Nanobody variants against a streptococcal ABC transporter

An aspartate on a helix near the start of the target chain meets two nanobody side chains at once, forming a salt bridge with an arginine and a hydrogen bond with a tryptophan. The target is a Streptococcus ABC transporter, possibly just one domain of it.

Target sequence: MIEDVIDAINGLIYLIEKFKINGLQVQVDYLKHLEQELRENSVPDLTTRQKMTIYNQLFPPRGGLSDINYWTNDFESRKQINEQLNTLKTVISDYLLLD

Starting nanobody: QVQLVETGGGLVQPGGSLRLSCTASGFTSNIVGSRWVRQAPGKGLEWLSGILYLGGFTTYADSVKGRFTISRDNAKNTLYLQMNSLQPDDTAVYFCAALSSSRRRRRRGSPYKSYWGQGTQVTVSS

The two are predicted to dock like this:
């Protein structure tokens, strides 16, 4: 659902900023653009090619959201935060890979 | 069995207020975030507001910002939507939804599942 993707984008940007996860400014910019496209249309007009372009910028073979990870000494916090990062990024990647 | 149940809908005059509740039960995984969505007659789904479990981060659609407030009581497993200054254009079926991490590993590797309530009708009319 598009609504799940909007929430995932907002949540992921929030977590990146709150936990100061570095090296993701390009991805954050693409996430903001995607969110605006989804909010401006009740039915987004993104083509399969446009989705793949965005996907490749967000999820490069190395780096970007593909490798997103938060480190902290507290195991429970590390587990909880990384589970949320992984869940949120997967909602976004599933949408972009869906035809 | 996982359930989301909305309550609090009804008929209200323009300018009035309502508070919607969404109670979650049967979850075996952590809820990552929750949201409110509405569907006006003959229209598509409109995302209204979301809340991320971690940190209580909230977001709002421009159409409801300043009038609606999303909140959550984790002890009661309940999501709320306080709706103020209601207008006829707010007439819709209101749904809550929750995103939960999956306890089962699926072959396709999706670590989440989205759940939706049945909806509650809100009618704003003189």
């Amino acid at each position: 659902m598009i609504e799940d993707v909007i929430d995932a984008i907002n949540g992921l940007i929030y977590l990146i900023e709150k936990f100061k996860i570095n090296g993701l400014q390009v991805q954050v910019d693409y996430l903001k653009h995607l969110e605006q496209e989804l909010r401006e249309n009740s039915v987004p007009d993104l083509t399969t090619r446009q989705k793949m372009t965005i996907y490749n910028q967000l999820f490069p073979p190395r780096g970007g959201l593909s490798d997103i990870n938060y480190w902290t000494n507290d195991f429970e916090s590390r587990k909880q935060i990384n589970e949320q990062l992984n869940t949120l990024k997967t909602v976004i990647s599933d949408y972009l890979l869906l035809d | 069995q996982v359930q989301l149940v909305e309550t609090g809908g009804g008929l209200v005059q323009p300018g009035g207020s309502l508070r919607l509740s969404c109670t979650a039960s049967g979850f075996t995984s952590n809820i990552v975030g929750s949201r409110w969505v509405r569907q006006a007659p003959g229209k598509g789904l409109e995302w209204l507001s979301g809340i991320l479990y971690l940190g209580g981060f909230t977001t709002y659609a421009d159409s409801v910002k300043g009038r609606f407030t999303i909140s959550r009581d984790n002890a009661k497993n309940t999501l709320y939507l306080q709706m103020n200054s209601l207008q006829p254009d707010d007439t819709a079926v209101y749904f809550c939804a929750a995103l939960s991490s999956s306890r089962r590993r699926r072959r396709r590797g999706s670590p989440y599942k989205s759940y939706w309530g049945q909806g509650t009708q809100v009618t704003v009319s003189s």

All structures and effects here are computed from models of the interface, not measured. Numbering runs sequentially along each chain and follows no antibody scheme.

That aspartate is target D7, which forms an acidic patch with E3 and D4. The largely helical site continues through target G11, Y14 and L15 and takes in T87, L88, T90, V91 and D94. Each round mutates the running best, initially the starting nanobody, and is judged against it.

Should Y112F be considered a gain-of-binding variant? No, it is predicted to lose a great deal of binding. In CDR3, binder Y112 lies against target T87, T90, V91 and D94 and hydrogen-bonds to D94. Phenylalanine keeps the ring without the hydroxyl, and the variant has no reliable modelled pose, suggesting that this bond helps anchor the loop.

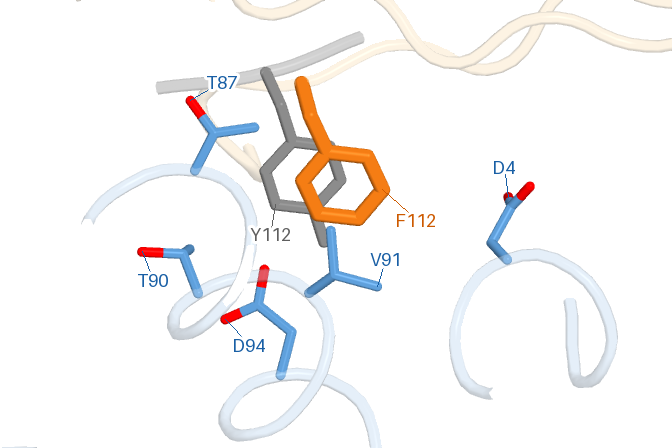
Y112F near target D4, T87, T90, V91 and D94, with the old side chain gray, the new one orange and target residues blue. Dashes in these pictures mark polar contacts in a single prediction; the description keeps to bonds found in a majority of the models.

Any binding penalty from S101R? None to speak of is predicted, and no bonus either. Binder S101 in CDR3 only grazes target T87, while arginine rests on it and forms a salt bridge with target E83. Binder V32 loses its packing on target T87 and L88, which may cancel the benefit. The starting design stays.

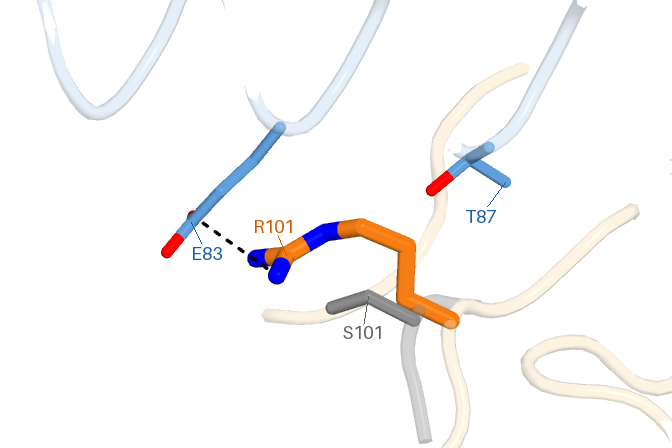
S101R beside target E83 and T87.

Is G33F likely to gain or lose affinity? It is predicted to gain, and becomes the running best. Binder G33 in CDR1 makes no lasting contact, whereas phenylalanine reaches target D4, D7, A8 and L88. The ring probably fills space between the helices, outweighing the lost contacts of binder V32 with target L88 and binder L45 with target E3.

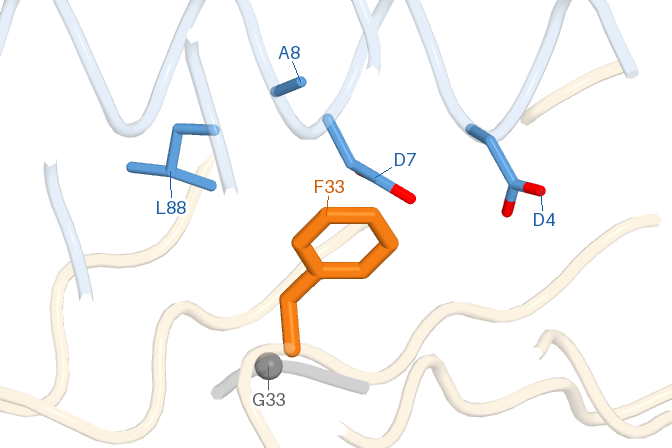
G33F among target D4, D7, A8 and L88.

Does S114R impair binding? Yes, predicted binding is impaired. This CDR3 position trades a hydrogen bond to target D4 for a salt bridge, but binder F33 loses target D4, A8 and L88. The charge suits the acidic patch, yet the longer side chain seems to disturb the ring's packing.

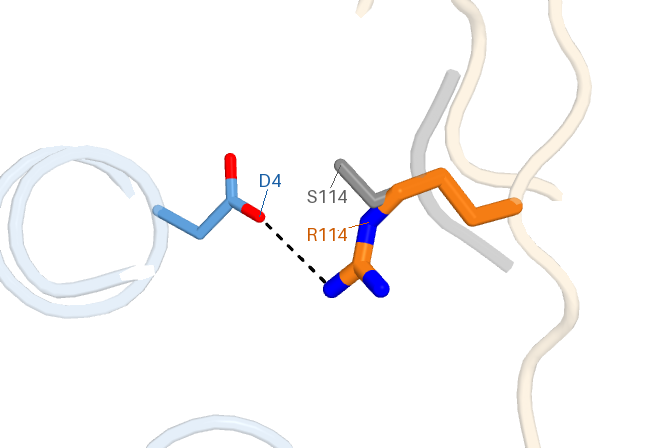
S114R beside target D4.

If we make L52N, do we lose affinity? Yes, predicted affinity falls sharply. Binder L52 in CDR2 covers target G11, Y14, L15 and L88, a largely nonpolar surface. With asparagine, the nanobody cannot be placed with confidence, plausibly because burying an amide there sheds water without supplying hydrogen-bond partners.

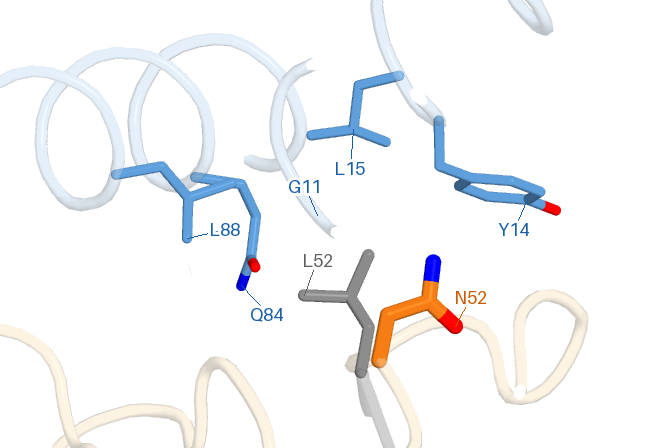
L52N with target G11, Y14, L15, Q84 and L88.

Should L52M count as a gain-of-binding variant? Yes, it gains predicted binding and joins G33F in the running best. Methionine keeps the position nonpolar, though it packs only against target G11. Binder V32 picks up target Q84 and L88, and binder D62 forms a salt bridge with target R39, so the benefit may be indirect.

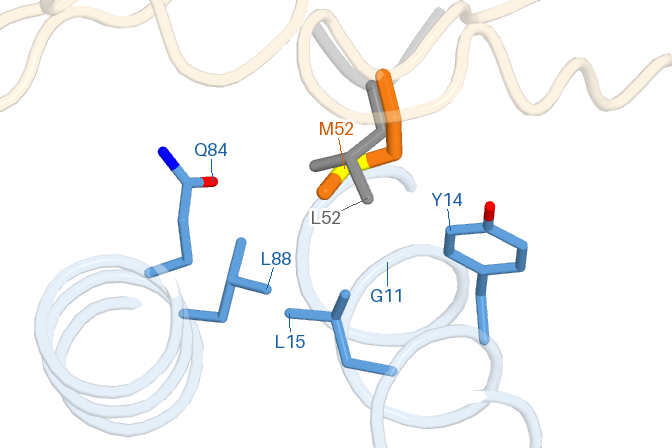
L52M with target G11, Y14, L15, Q84 and L88.

Any binding penalty from F33W? Yes, a large one is predicted. Tryptophan hydrogen-bonds to target D7 and lies against D7, N10 and G11, giving up phenylalanine's contacts with target D4, A8 and L88. The larger ring apparently does not fit the same space, and its new bond fails to compensate.

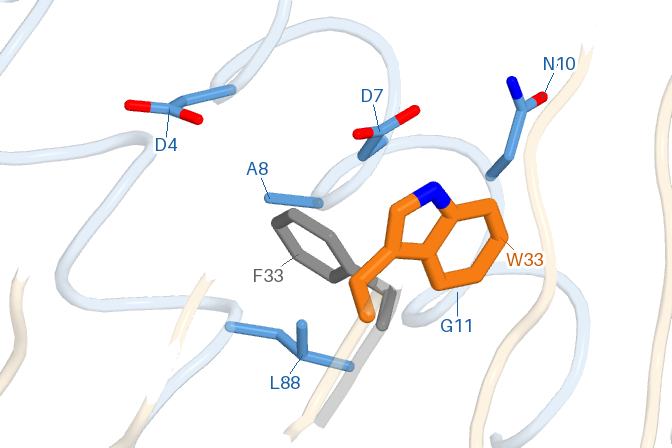
F33W among target D4, D7, A8, N10, G11 and L88.

Is L54I likely to gain or lose affinity? It is expected to lose. Binder L54 in CDR2 lightly brushes target Y14, L15, Q80, I81 and Q84, and isoleucine sits more firmly on Q80 and Q84. However, binder F33 comes away from target D4, A8 and L88, so the changed branching may cost better packing elsewhere.

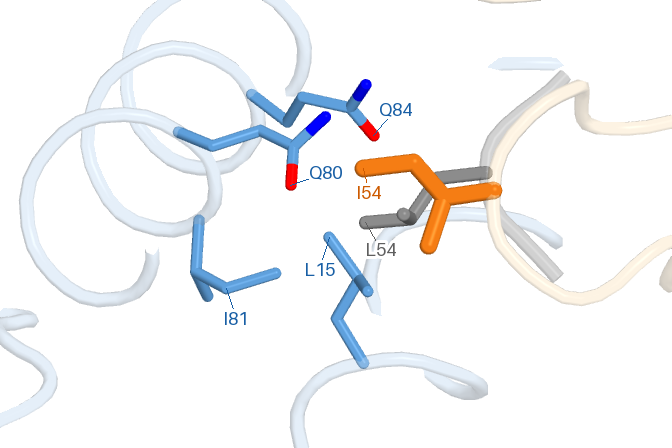
L54I near target L15, Q80, I81 and Q84.

Does F57I/Y112H impair binding? Yes, modelled binding is severely impaired. In CDR2, binder I57 keeps target Y14 but loses N10. Binder H112 retains target T90, V91 and the hydrogen bond to D94, but loses T87. Both smaller side chains cover less of the target, and neither can be blamed alone.

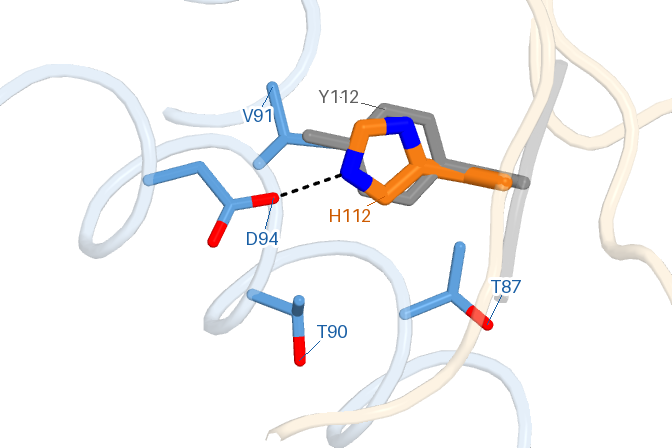
Y112H with target T87, T90, V91 and D94.

If we make F57Y, do we lose affinity? No, predicted affinity is roughly kept. Tyrosine still lies against target Y14, and as it loses target N10, binder T59 gains a hydrogen bond to that residue. Either aromatic ring seems acceptable, and the running best retains phenylalanine.

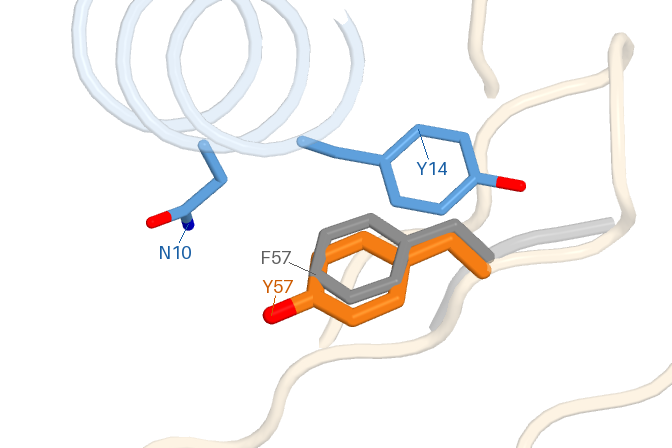
F57Y beside target N10 and Y14.

Should R35Y be considered a gain-of-binding variant? No, the computed loss is large. Binder R35 in CDR1 lies across target E3, D4 and D7, with salt bridges to both aspartates. Tyrosine merely packs against D7, and binder F33 and W47 lose some packing too. The acidic patch appears to need a positive partner here.

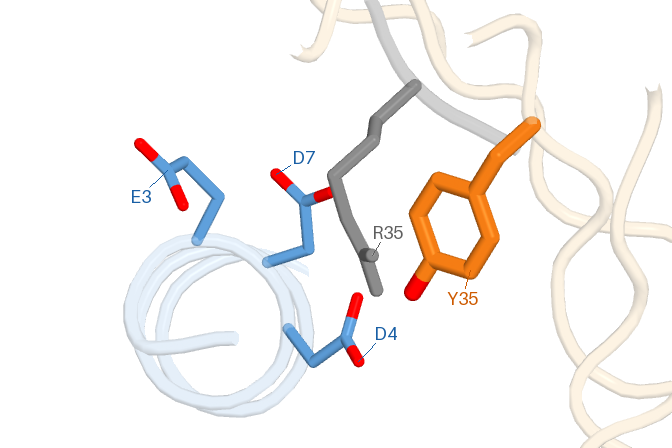
R35Y with target E3, D4 and D7.

Any binding penalty from F33P/G50N? Yes, a heavy one is predicted. Beforehand, binder F33 contacts target D4, D7, A8 and L88, and binder G50 in CDR2 just reaches target D7. Afterward, no dependable pose emerges. Proline removes the aromatic ring and constrains the backbone, while asparagine may crowd the interface, but their effects cannot be separated.

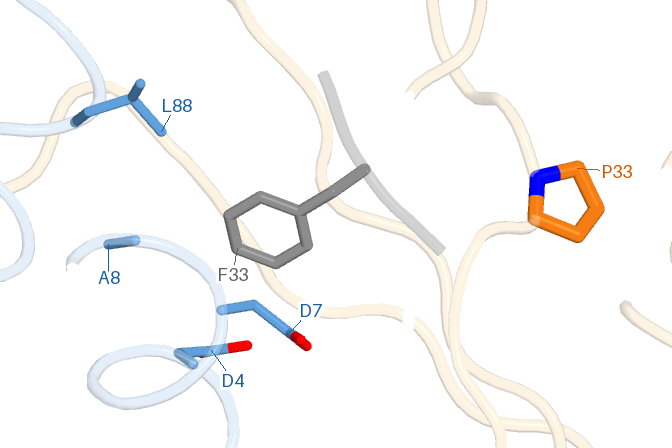
F33P, laid onto the earlier design's pose, with target D4, D7, A8 and L88.

Is T58A likely to gain or lose affinity? A gain is predicted, and it is carried forward. Neither residue at this CDR2 position stays in touch with the target. Binder T59 gains a hydrogen bond to target N10, while binder V32 loses target Q84 and binder D62 its salt bridge to target R39. These contacts do not clearly explain the gain.

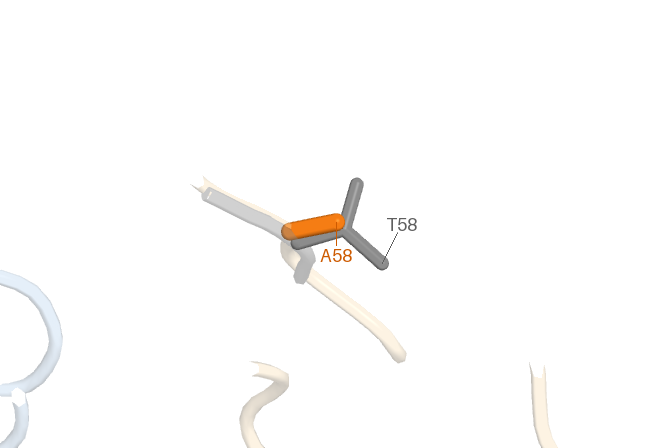
T58A, with no target residue close enough to be drawn.

Does M52F/T59A impair binding? No, it improves predicted binding and becomes the running best. Where methionine packs only on target G11, binder F52 also covers target Y14, L15 and L88. Binder A59, also in CDR2, gives up the hydrogen bond to target N10 and only skims N10 and R39. Elsewhere, binder L45 gains a backbone hydrogen bond to target N41. Broader nonpolar packing is a plausible cause, though neither mutation is tested alone.

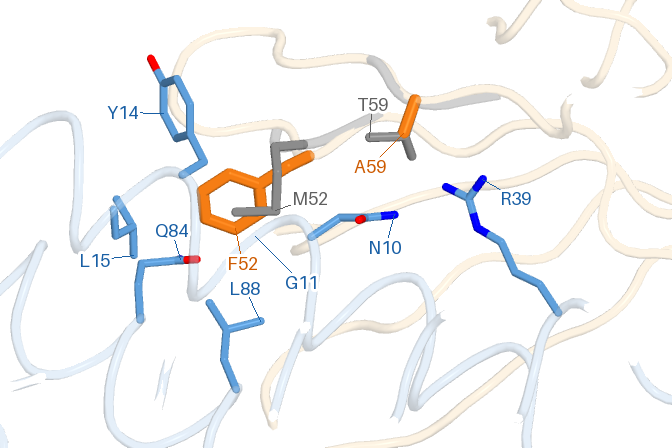
M52F/T59A with target N10, G11, Y14, L15, R39, Q84 and L88.

If we make S34R/Y112L, do we lose affinity? Yes, predicted affinity falls steeply, and the bound arrangement becomes uncertain. Binder S34 in CDR1 scarcely meets target D7, and arginine may be too bulky there. Leucine lacks the ring and hydroxyl that binder Y112 presents to target T90, V91 and D94. Either mutation, or both, could be responsible.

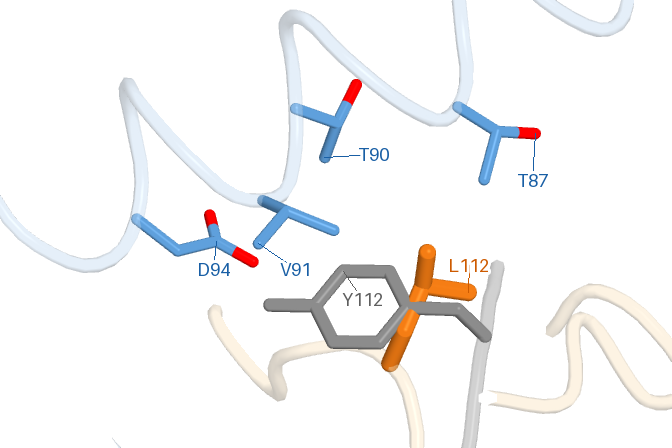
Y112L, laid onto the earlier design's pose, with target T87, T90, V91 and D94.

Should F57D count as a gain-of-binding variant? No, it loses binding in the prediction. Binder F57 rests against target Y14, whereas aspartate finds no stable contact. A short, charged side chain is probably a poor partner for that aromatic surface.

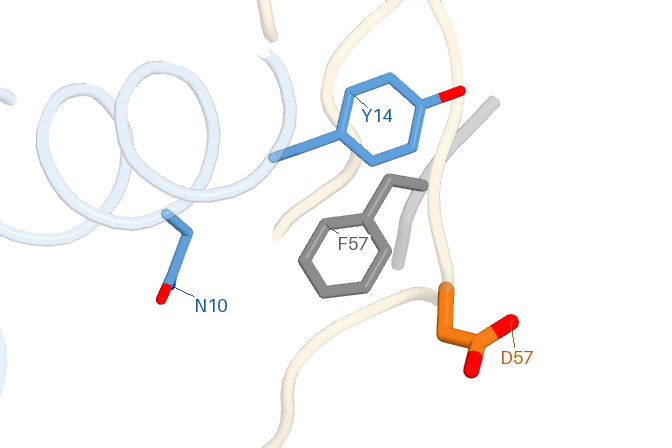
F57D beside target N10 and Y14.

Any binding penalty from Y112K? Yes, the computed penalty is large. Lysine lies along target T87, T90 and V91 but loses the hydrogen bond to target D94 and forms no salt bridge in its place. Binder P111 also leaves target T90. Opposite charge alone seems unable to replace tyrosine's shape and well-placed hydroxyl.

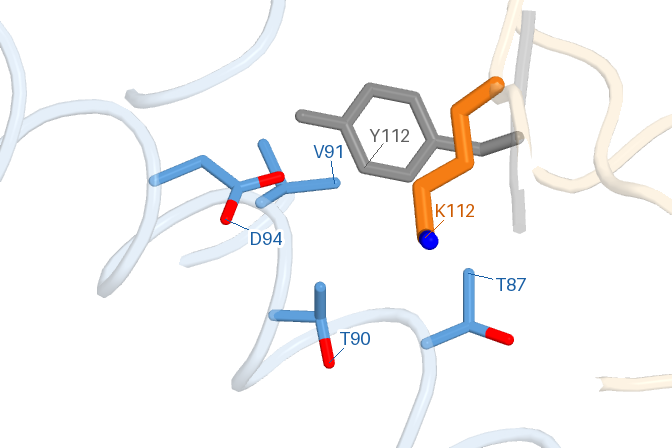
Y112K with target T87, T90, V91 and D94.

Is S114Y likely to gain or lose affinity? It is expected to lose heavily. Serine hydrogen-bonds to target D4, while the tyrosine variant yields no trustworthy pose. Together with the arginine result, this suggests that there is little room at binder position 114.

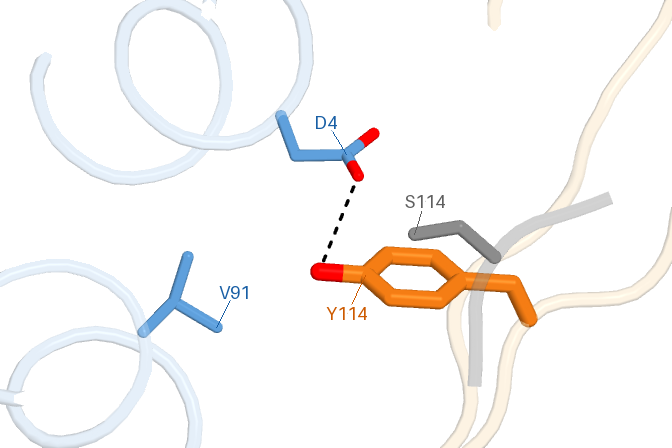
S114Y near target D4 and V91.

The overall best carries G33F/L52F/T58A/T59A relative to the start. It ranks far above the starting nanobody in predicted binding, and its interface is modelled with confidence.

Final nanobody: QVQLVETGGGLVQPGGSLRLSCTASGFTSNIVFSRWVRQAPGKGLEWLSGIFYLGGFAAYADSVKGRFTISRDNAKNTLYLQMNSLQPDDTAVYFCAALSSSRRRRRRGSPYKSYWGQGTQVTVSS

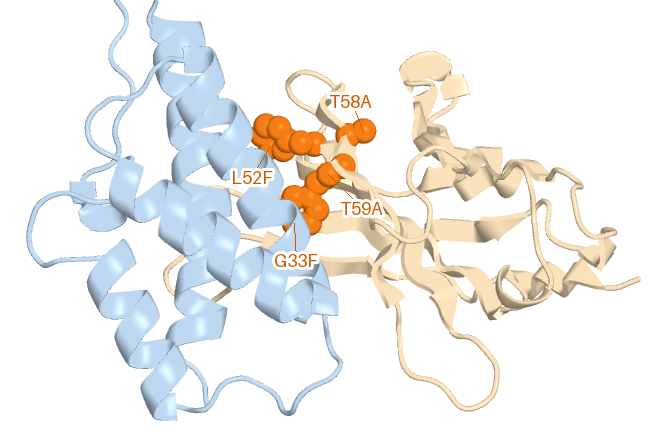
The whole final complex, with the target pale blue, the binder pale orange and the side chains that differ from the start as orange spheres.

At the target's acidic patch, the predictions favor a positive arginine at binder position 35 and a small hydrogen-bonding serine at 114. Across target T90, V91 and D94 they favor binder Y112, with both ring and hydroxyl, as every variant that replaces it fares far worse. The binder's framework adds contacts that no mutation tests directly, including W47 with target D7 and the Y60 backbone with target R39.

For packing, the predictions favor phenylalanine at binder position 33, against target A8 and L88, and phenylalanine or tyrosine at binder position 57, against target Y14. Binder position 52 suits a nonpolar side chain over target G11, either methionine or, alongside T59A, phenylalanine. Alanine at binder position 58 helps for unclear reasons.

On the binder, they disfavor tryptophan at 33, a polar amide at 52, isoleucine at 54, an acid at 57 and bulk at 114. A new salt bridge or hydrogen bond is not enough to improve predicted binding in the variants that also pull position 33 away from target D4, A8 and L88.